# Changing a nanobody against a Nitrososphaera winged helix-turn-helix regulator

The target is a winged helix-turn-helix transcriptional regulator from Nitrososphaera.

Target sequence: MKRDRRNFYPSLRVISKILRILLENPTITRTDLCQKAGLNYSRFLNHLDWLGQKGIIELKLDSCRVVVTLTKNGREFTMMLNQNNIR

Starting nanobody, numbered sequentially along the chain: EVQLVESGGGLVQPGGSLRLSCAASDYPFSVSNVGWYRQAPGKGREFVAAIVFLGTTFYADSVKGRFTISRDNSKNTVYLQMNSLRAEDTAVYYCAAWDDGSGRASYWGQGTQVTVSS

Predicted starting complex, target first:
Amino acid sequence: MKRDRRNFYPSLRVISKILRILLENPTITRTDLCQKAGLNYSRFLNHLDWLGQKGIIELKLDSCRVVVTLTKNGREFTMMLNQNNIR
Amino acid sequence: EVQLVESGGGLVQPGGSLRLSCAASDYPFSVSNVGWYRQAPGKGREFVAAIVFLGTTFYADSVKGRFTISRDNSKNTVYLQMNSLRAEDTAVYYCAAWDDGSGRASYWGQGTQVTVSS
Repeated sequence: MKRDRRNFYPSLRVISKILRILLENPTITRTDLCQKAGLNYSRFLNHLDWLGQKGIIELKLDSCRVVVTLTKNGREFTMMLNQNNIR
Repeated sequence: EVQLVESGGGLVQPGGSLRLSCAASDYPFSVSNVGWYRQAPGKGREFVAAIVFLGTTFYADSVKGRFTISRDNSKNTVYLQMNSLRAEDTAVYYCAAWDDGSGRASYWGQGTQVTVSS
């Protein structure tokens, strides 16, 4: 199955929800993140792919466990979003 | 039935190259985690390289810069290009596939022998 990302436009609400979960769960699997975000899998994967392409998230491998985590740039991006929400 | 089939092993001189292939039936590599492990005689299996969902790659330190993992989704096949081979690379190489959070491979191939010898 090939993911198609050519015309994808991410939802800011979905992005913010995913980033909040990642702040609260520094190492989390694709499956658990999707469940916590409450998204259908296709929509979830498209957003995750977008976040990866933008350098906001990265994947880490520990044995056979693949986890999603924020990059340094991703943490900075998340803090910028939170500052706007505070105001 | 899920089957992983490795090919491309053989005998090669130090400094030489081999390309291993792992083809799957009934298991879509495009959204899966796939990797290579190797086992030398009398030793445990050790991680070599992986290509995971989203296309991110990982390598053991001992092979970084010499080995390259890639995926061709149209053929449902993962490749391991092995360059600058050394005697210590001699092992049976196994293709493995797994789900994200299990901590263990769900499927293994039967292995292909790589022998690096003068």

All the structures and outcomes here are computed predictions, judged at the binding interface, and none has been measured.

## Phe58Met/Asp99Tyr

What happens with methionine in CDR2 and tyrosine in CDR3? The variant ranks far lower than the starting design and cannot be placed reliably on the target. Phe58 had rested against the target's Leu59, Lys60 and Leu61, while Asp99 only grazed its Cys64. Flexible methionine may cover that strand less well than a flat ring, though tyrosine's bulk could also be responsible.

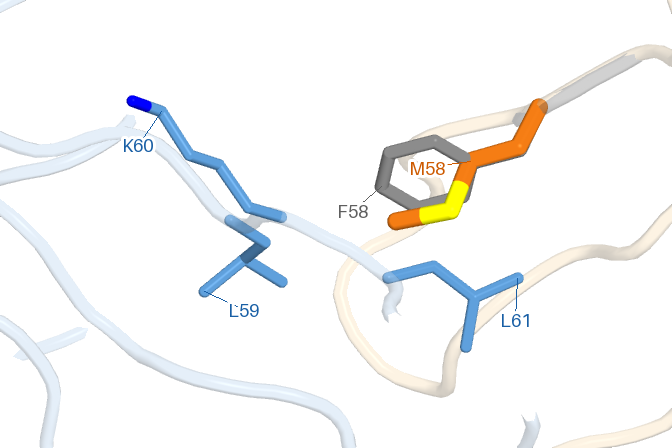
Phe58Met laid onto the earlier pose near target Leu59, Lys60 and Leu61, with the old side chain gray, the new one orange and target residues blue. Each close-up shows one of several predicted models, with close polar atoms joined by dashes; some don't hold up in repeat predictions, and the text doesn't count them.

## Phe53His/Gly101Asn

How do two more polar side chains fare? This pair also ranks far lower, and its position on the target is uncertain. In CDR2, Phe53 had leaned on the target's Arg30, Leu59 and Val66, largely greasy company that may suit histidine poorly. Gly101 in CDR3 had little contact, but asparagine could restrict the loop's shape.

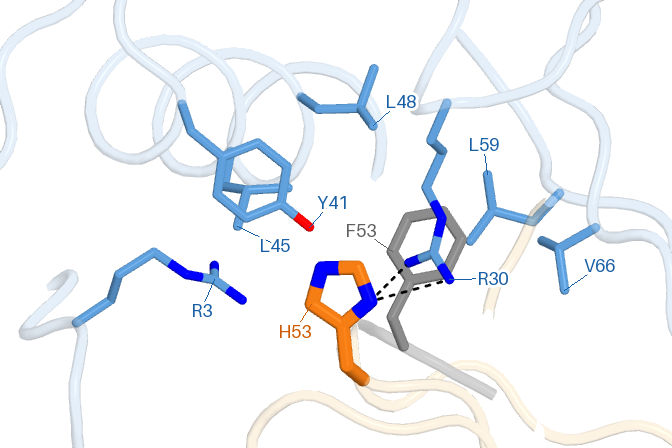
Phe53His among target residues including Arg30, Leu59 and Val66.

## Gly103Ser/Arg104Lys

What do two modest CDR3 changes do? The variant ranks higher and becomes the running best. Both positions only skim the target around Cys64, before and after, so their own contacts explain little. The nanobody shifts, however, and its Phe53 gains a backbone hydrogen bond to target Arg30 and contact with target Tyr41. The benefit may be indirect.

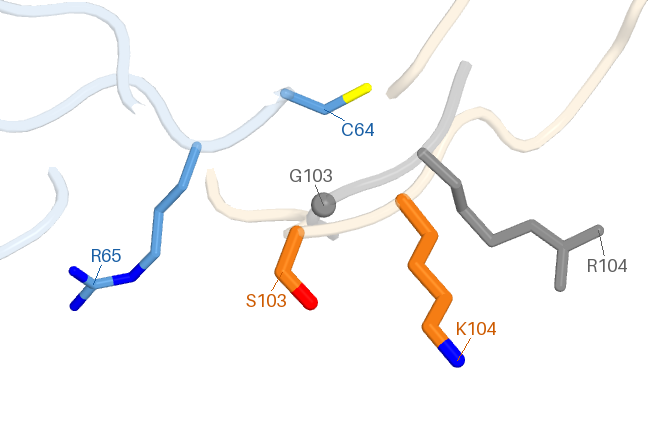
Gly103Ser/Arg104Lys beside target Cys64 and Arg65.

## Ser102Phe/Ser103Asn

What if both neighboring CDR3 serines grow? The result ranks far lower, with no dependable binding arrangement. The serines had only brushed the target's Cys64 and Arg65. Light contact need not mean spare room, and either larger side chain might crowd this spot.

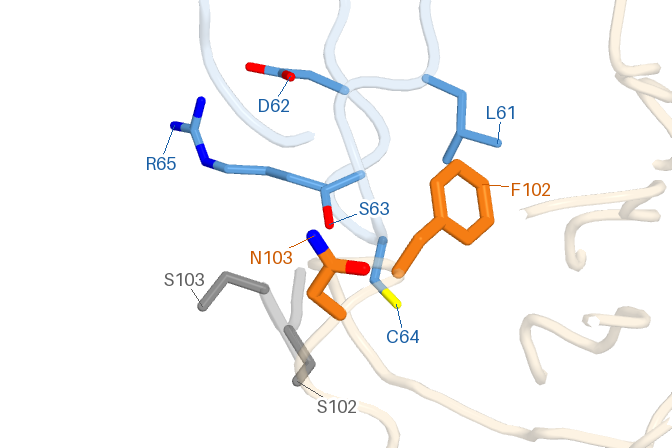
Ser102Phe/Ser103Asn laid onto the earlier pose, near target residues Leu61 through Arg65.

## Ala50Val/Lys104Trp

How does added hydrophobic bulk in CDR2 and CDR3 play out? It ranks far lower, and the prediction settles on no clear placement. Ala50 had been just within reach of target Leu61, and Lys104 of target Cys64. Such faint contacts do not explain the drop.

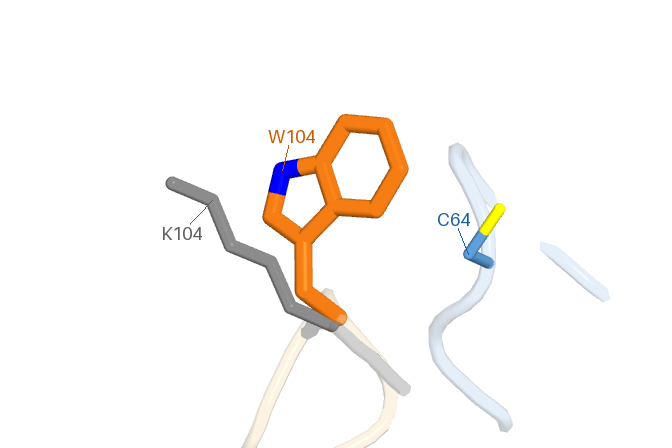
Lys104Trp next to target Cys64.

## Ser103Ala/Ala105Pro

What comes of alanine and proline late in CDR3? This variant ranks higher, and both changes join the running best. Pro105 sits against target Cys64, which Ala105 hardly reached, while position 103 stays peripheral. Proline's ring may both supply a nonpolar surface and steady the loop, though its effect is not isolated.

Elsewhere, binder Val31 regains a backbone hydrogen bond to target Arg30. Binder Phe53 gives up its own bond to Arg30 and its contact with Tyr41, returning to the target's Leu59 and Val66.

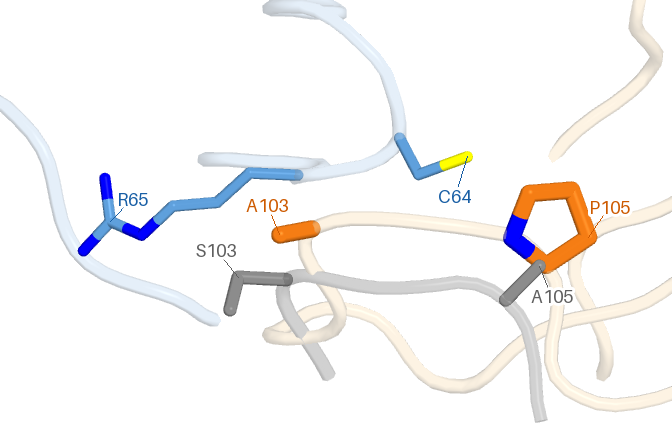
Ser103Ala/Ala105Pro beside target Cys64 and Arg65.

## Val31Asp/Ala50Ile

What about an acid in CDR1 and a branched side chain in CDR2? Together they rank far lower than the running best, leaving the binding mode unresolved. Aspartate might seem a natural partner for target Arg30, but Val31 had bonded to it through backbone, which needs no charge. Ala50, near target Leu61, has now been enlarged in two losing variants and may have little room.

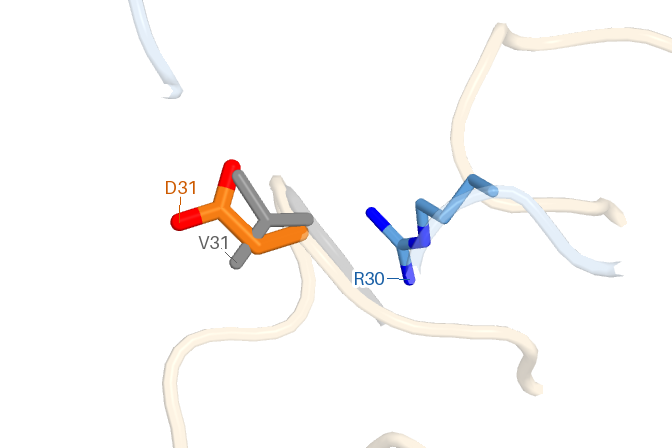
Val31Asp laid onto the earlier pose by target Arg30.

## Phe58Tyr/Asp100Ile

What follows from adding a hydroxyl in CDR2 and removing a charge in CDR3? The variant ranks far lower, without a trustworthy placement. Asp100 had formed a salt bridge with target Arg30, a backbone hydrogen bond with target Val66, and close contact with both and with target Thr29. Isoleucine cannot form that salt bridge, a plausible cause, although Tyr58 might also disturb the fit along the target's Leu59 to Leu61.

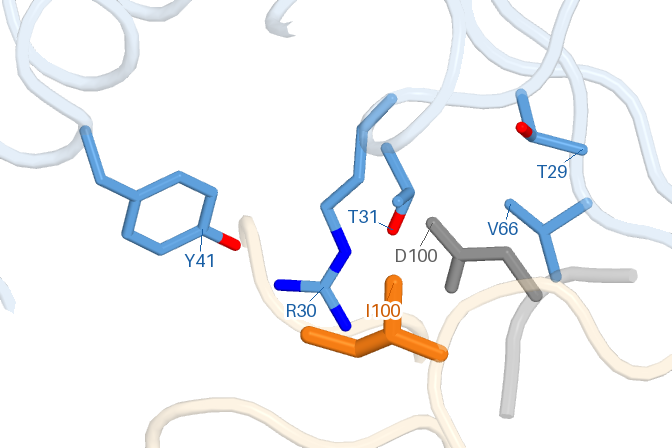
Asp100Ile laid onto the earlier pose, among target Thr29, Arg30, Thr31, Tyr41 and Val66.

## Ser102Pro/Lys104Arg

How does CDR3 take another proline and the return of arginine? This combination ranks far lower. Ser102 had a backbone-to-backbone hydrogen bond with target Arg65, whereas Pro102 only grazes that residue and Cys64. Proline has no backbone NH to donate and restricts the chain, which may explain the loss. Binder Asp100 also loses its bond and contact with target Val66, gaining a hydrogen bond to target Thr31. Position 104 stays marginal.

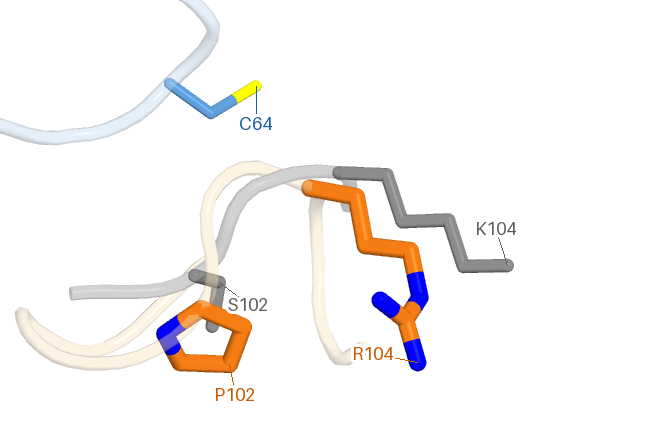
Ser102Pro/Lys104Arg with target Cys64.

## Phe53Ile/Gly101Phe

What if CDR2 gives up a ring and CDR3 gains one? The variant ranks higher and takes over as the running best. Phe101 lies against target Thr31, offering a surface that glycine lacked. Ile53 drops phenylalanine's close contacts with the target's Arg30, Leu59 and Val66 but makes a backbone hydrogen bond to Arg30, while binder Val31 loses its own.

Binder Leu54 now reaches target Leu45. Binder Asp100 keeps its salt bridge but trades snug contact with the target's Thr29 and Arg30 for contact and a hydrogen bond with Tyr41. The smaller residue at 53 may let these loops settle differently, but the two changes share the credit.

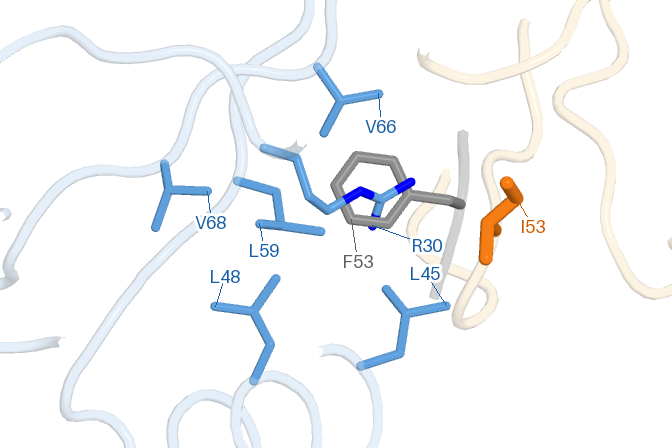
Phe53Ile among target Arg30, Leu45, Leu48, Leu59, Val66 and Val68.

## Ile53Phe/Lys104Tyr

How does restoring Phe53 work alongside a CDR3 tyrosine? It ranks far lower. Phe53 keeps the backbone bond to target Arg30 and adds contact with target Leu45, but binder Leu54 loses the target's Leu48 and Asp49. The ring may displace its neighbor from that helix. Tyr104, like lysine, scarcely meets target Cys64.

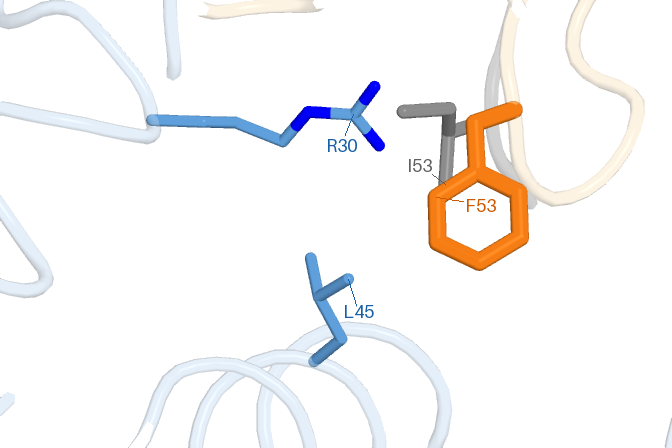
Ile53Phe beside target Arg30 and Leu45.

## Leu54Thr/Thr56Ser

What happens when two CDR2 side chains shrink? The design ranks far lower. Leu54 had covered the target's Leu45, Leu48 and Asp49; threonine keeps only Leu45, while adding a hydrogen bond to target Arg30. Ser56, lacking threonine's methyl group, nearly loses target Leu59, and binder Ile53 loses its bond to Arg30. The new polar contact apparently cannot repay these losses.

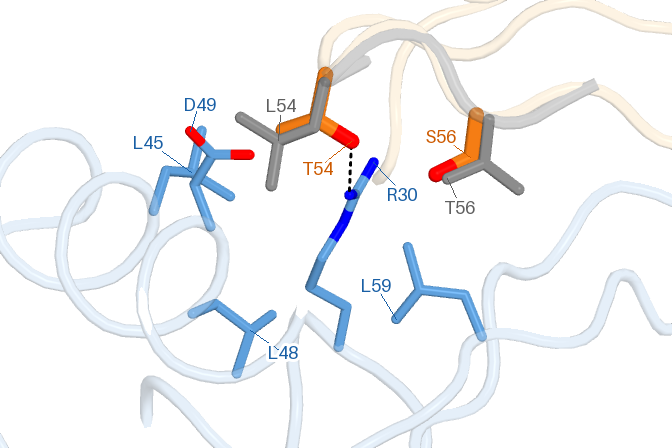
Leu54Thr/Thr56Ser with target Arg30, Leu45, Leu48, Asp49 and Leu59.

## Phe101Gly/Lys104Gly

What is the effect of two glycines in CDR3? They rank far lower than the running best. Without its ring, position 101 only skims target Thr31, and binder Asp100 loses close contact with target Tyr41. Position 104 remains at the fringe of target Cys64. This fits a useful role for Phe101, although a floppier loop could also hurt.

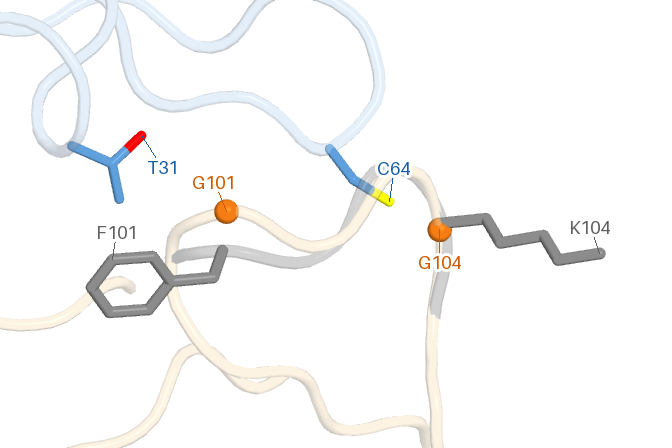
Phe101Gly/Lys104Gly near target Thr31 and Cys64.

## Ser102Pro/Ala103Gly

How do proline and glycine fare side by side in CDR3? The pair ranks far lower, and no convincing complex emerges. Ser102 had a backbone hydrogen bond to target Arg65, while Ala103 lightly met the target's Ser63 to Arg65. Both variants with Pro102 have now fallen, suggesting that this backbone geometry matters.

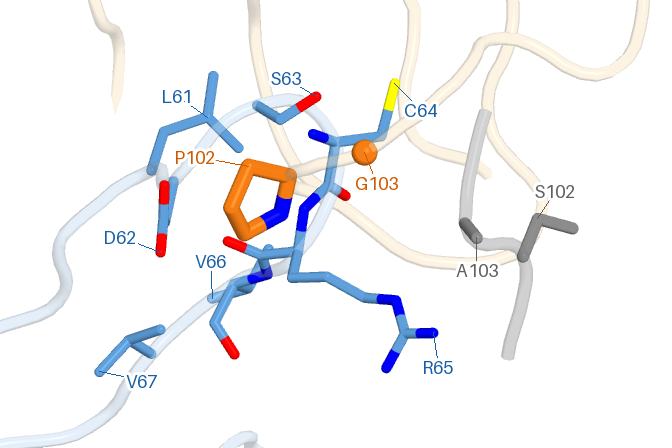
Ser102Pro/Ala103Gly laid onto the earlier pose, along target residues Leu61 through Val67.

## Asn33Tyr/Val52Ile

What do larger residues in CDR1 and CDR2 bring? A far lower rank, with the nanobody's position left in doubt. Val52 had already nestled against target Val66, and Asn33 was at the edge of both Val66 and target Arg30. Enlarging both may overfill the space around that valine.

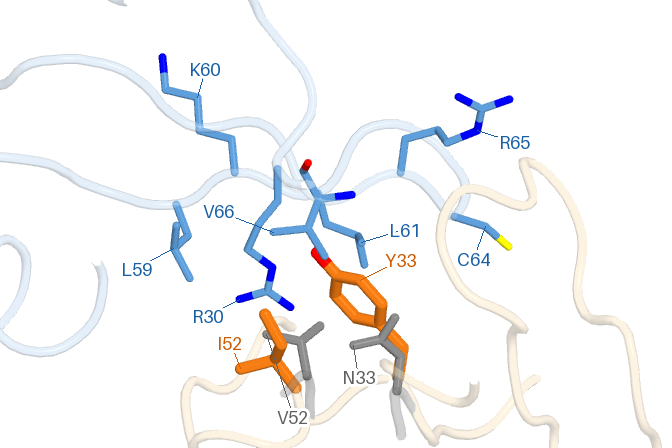
Asn33Tyr/Val52Ile laid onto the earlier pose, near target residues including Arg30, Leu59 and Val66.

## Ile53Phe/Ala103Gly

What if Phe53 returns with glycine at 103? This variant, too, ranks far lower. Phe53 again keeps the bond to target Arg30 and touches target Leu45, but this time binder Leu54 loses nothing, so displacing it cannot be the whole story. Gly103 retains only faint contact with target Cys64. The contacts leave the drop largely unexplained.

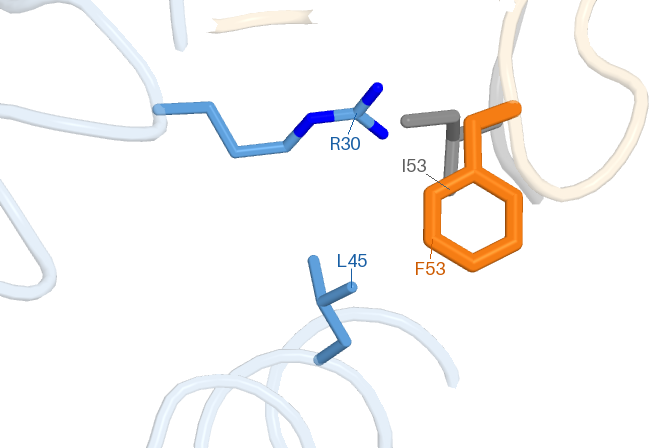
Ile53Phe with target Arg30 and Leu45.

## Asp100Asn/Pro105Phe

How does CDR3 respond to an amide for its acid and an aromatic ring for its proline? It ranks far lower, and its placement is unreliable. Asparagine is about the size of Asp100 and could still bond to target Tyr41, but it has no charge to pair with target Arg30. Replacing Pro105 also removes a rigid residue that rested on target Cys64, so either change may be costly.

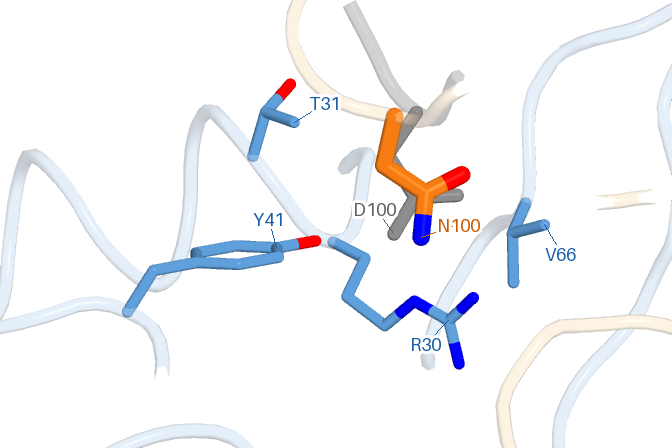
Asp100Asn laid onto the earlier pose, near target Arg30, Thr31, Tyr41 and Val66.

## Asp100Ser/Ser102Leu

And what of serine at 100 with leucine at 102? The variant ranks far lower, again with no well-defined complex. Serine is neutral and shorter than Asp100, which had linked the target's Arg30 and Tyr41. Leucine could in principle keep Ser102's backbone bond to target Arg65, but its bulk may interfere.

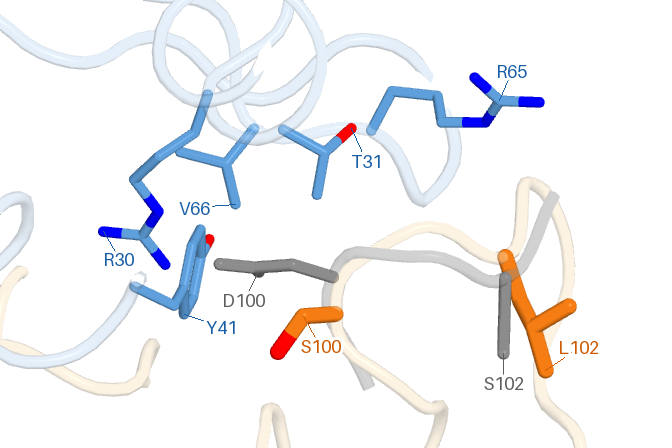
Asp100Ser/Ser102Leu laid onto the earlier pose, among target Arg30, Thr31, Tyr41, Arg65 and Val66.

## The overall best

The best design carries Phe53Ile/Gly101Phe/Gly103Ala/Arg104Lys/Ala105Pro. It ranks far higher than the start, and its interface is predicted with confidence.

Final sequence: EVQLVESGGGLVQPGGSLRLSCAASDYPFSVSNVGWYRQAPGKGREFVAAIVILGTTFYADSVKGRFTISRDNSKNTVYLQMNSLRAEDTAVYYCAAWDDFSAKPSYWGQGTQVTVSS

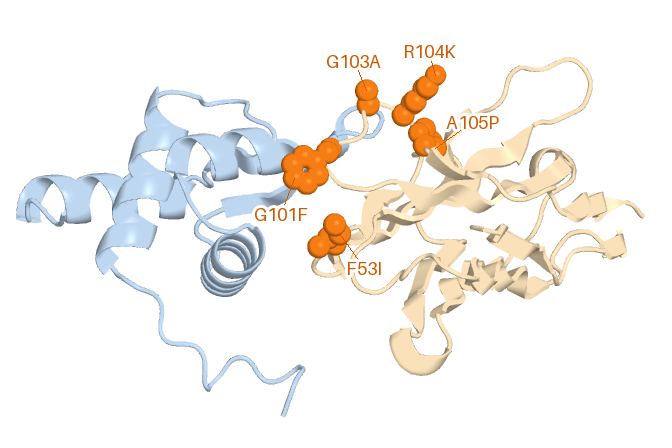
The whole final complex, with the target pale blue, the binder pale orange and side chains that differ from the start as orange spheres.

## What this target wants from a binder

Because every change came paired with another, these preferences are inferences. The predictions favor an acid at binder position 100, forming a salt bridge with target Arg30 and a hydrogen bond with target Tyr41. Beside it, they favor an aromatic ring at 101 against target Thr31, and a small serine at 102 whose backbone bonds to target Arg65. Binder Trp98 and Pro105 both rest on target Cys64, with Trp98 also bonding to its backbone.

The rest of the predicted interface is largely nonpolar. Binder Leu54 covers the target's helix at Leu45, Leu48 and Asp49. The binder's Phe47, Val52, Thr56 and Phe58 cover the target's strands at Leu59 to Leu61 and Val66. With Phe101 present, isoleucine looks preferable to phenylalanine at binder position 53, where the backbone bonds to target Arg30.

In the binder, the predictions argue against removing the charge at 100, placing proline or bulk at 102, and trimming 54 and 56. They also discourage filling lightly touching positions such as 33, 50 and 104 with larger hydrophobic side chains.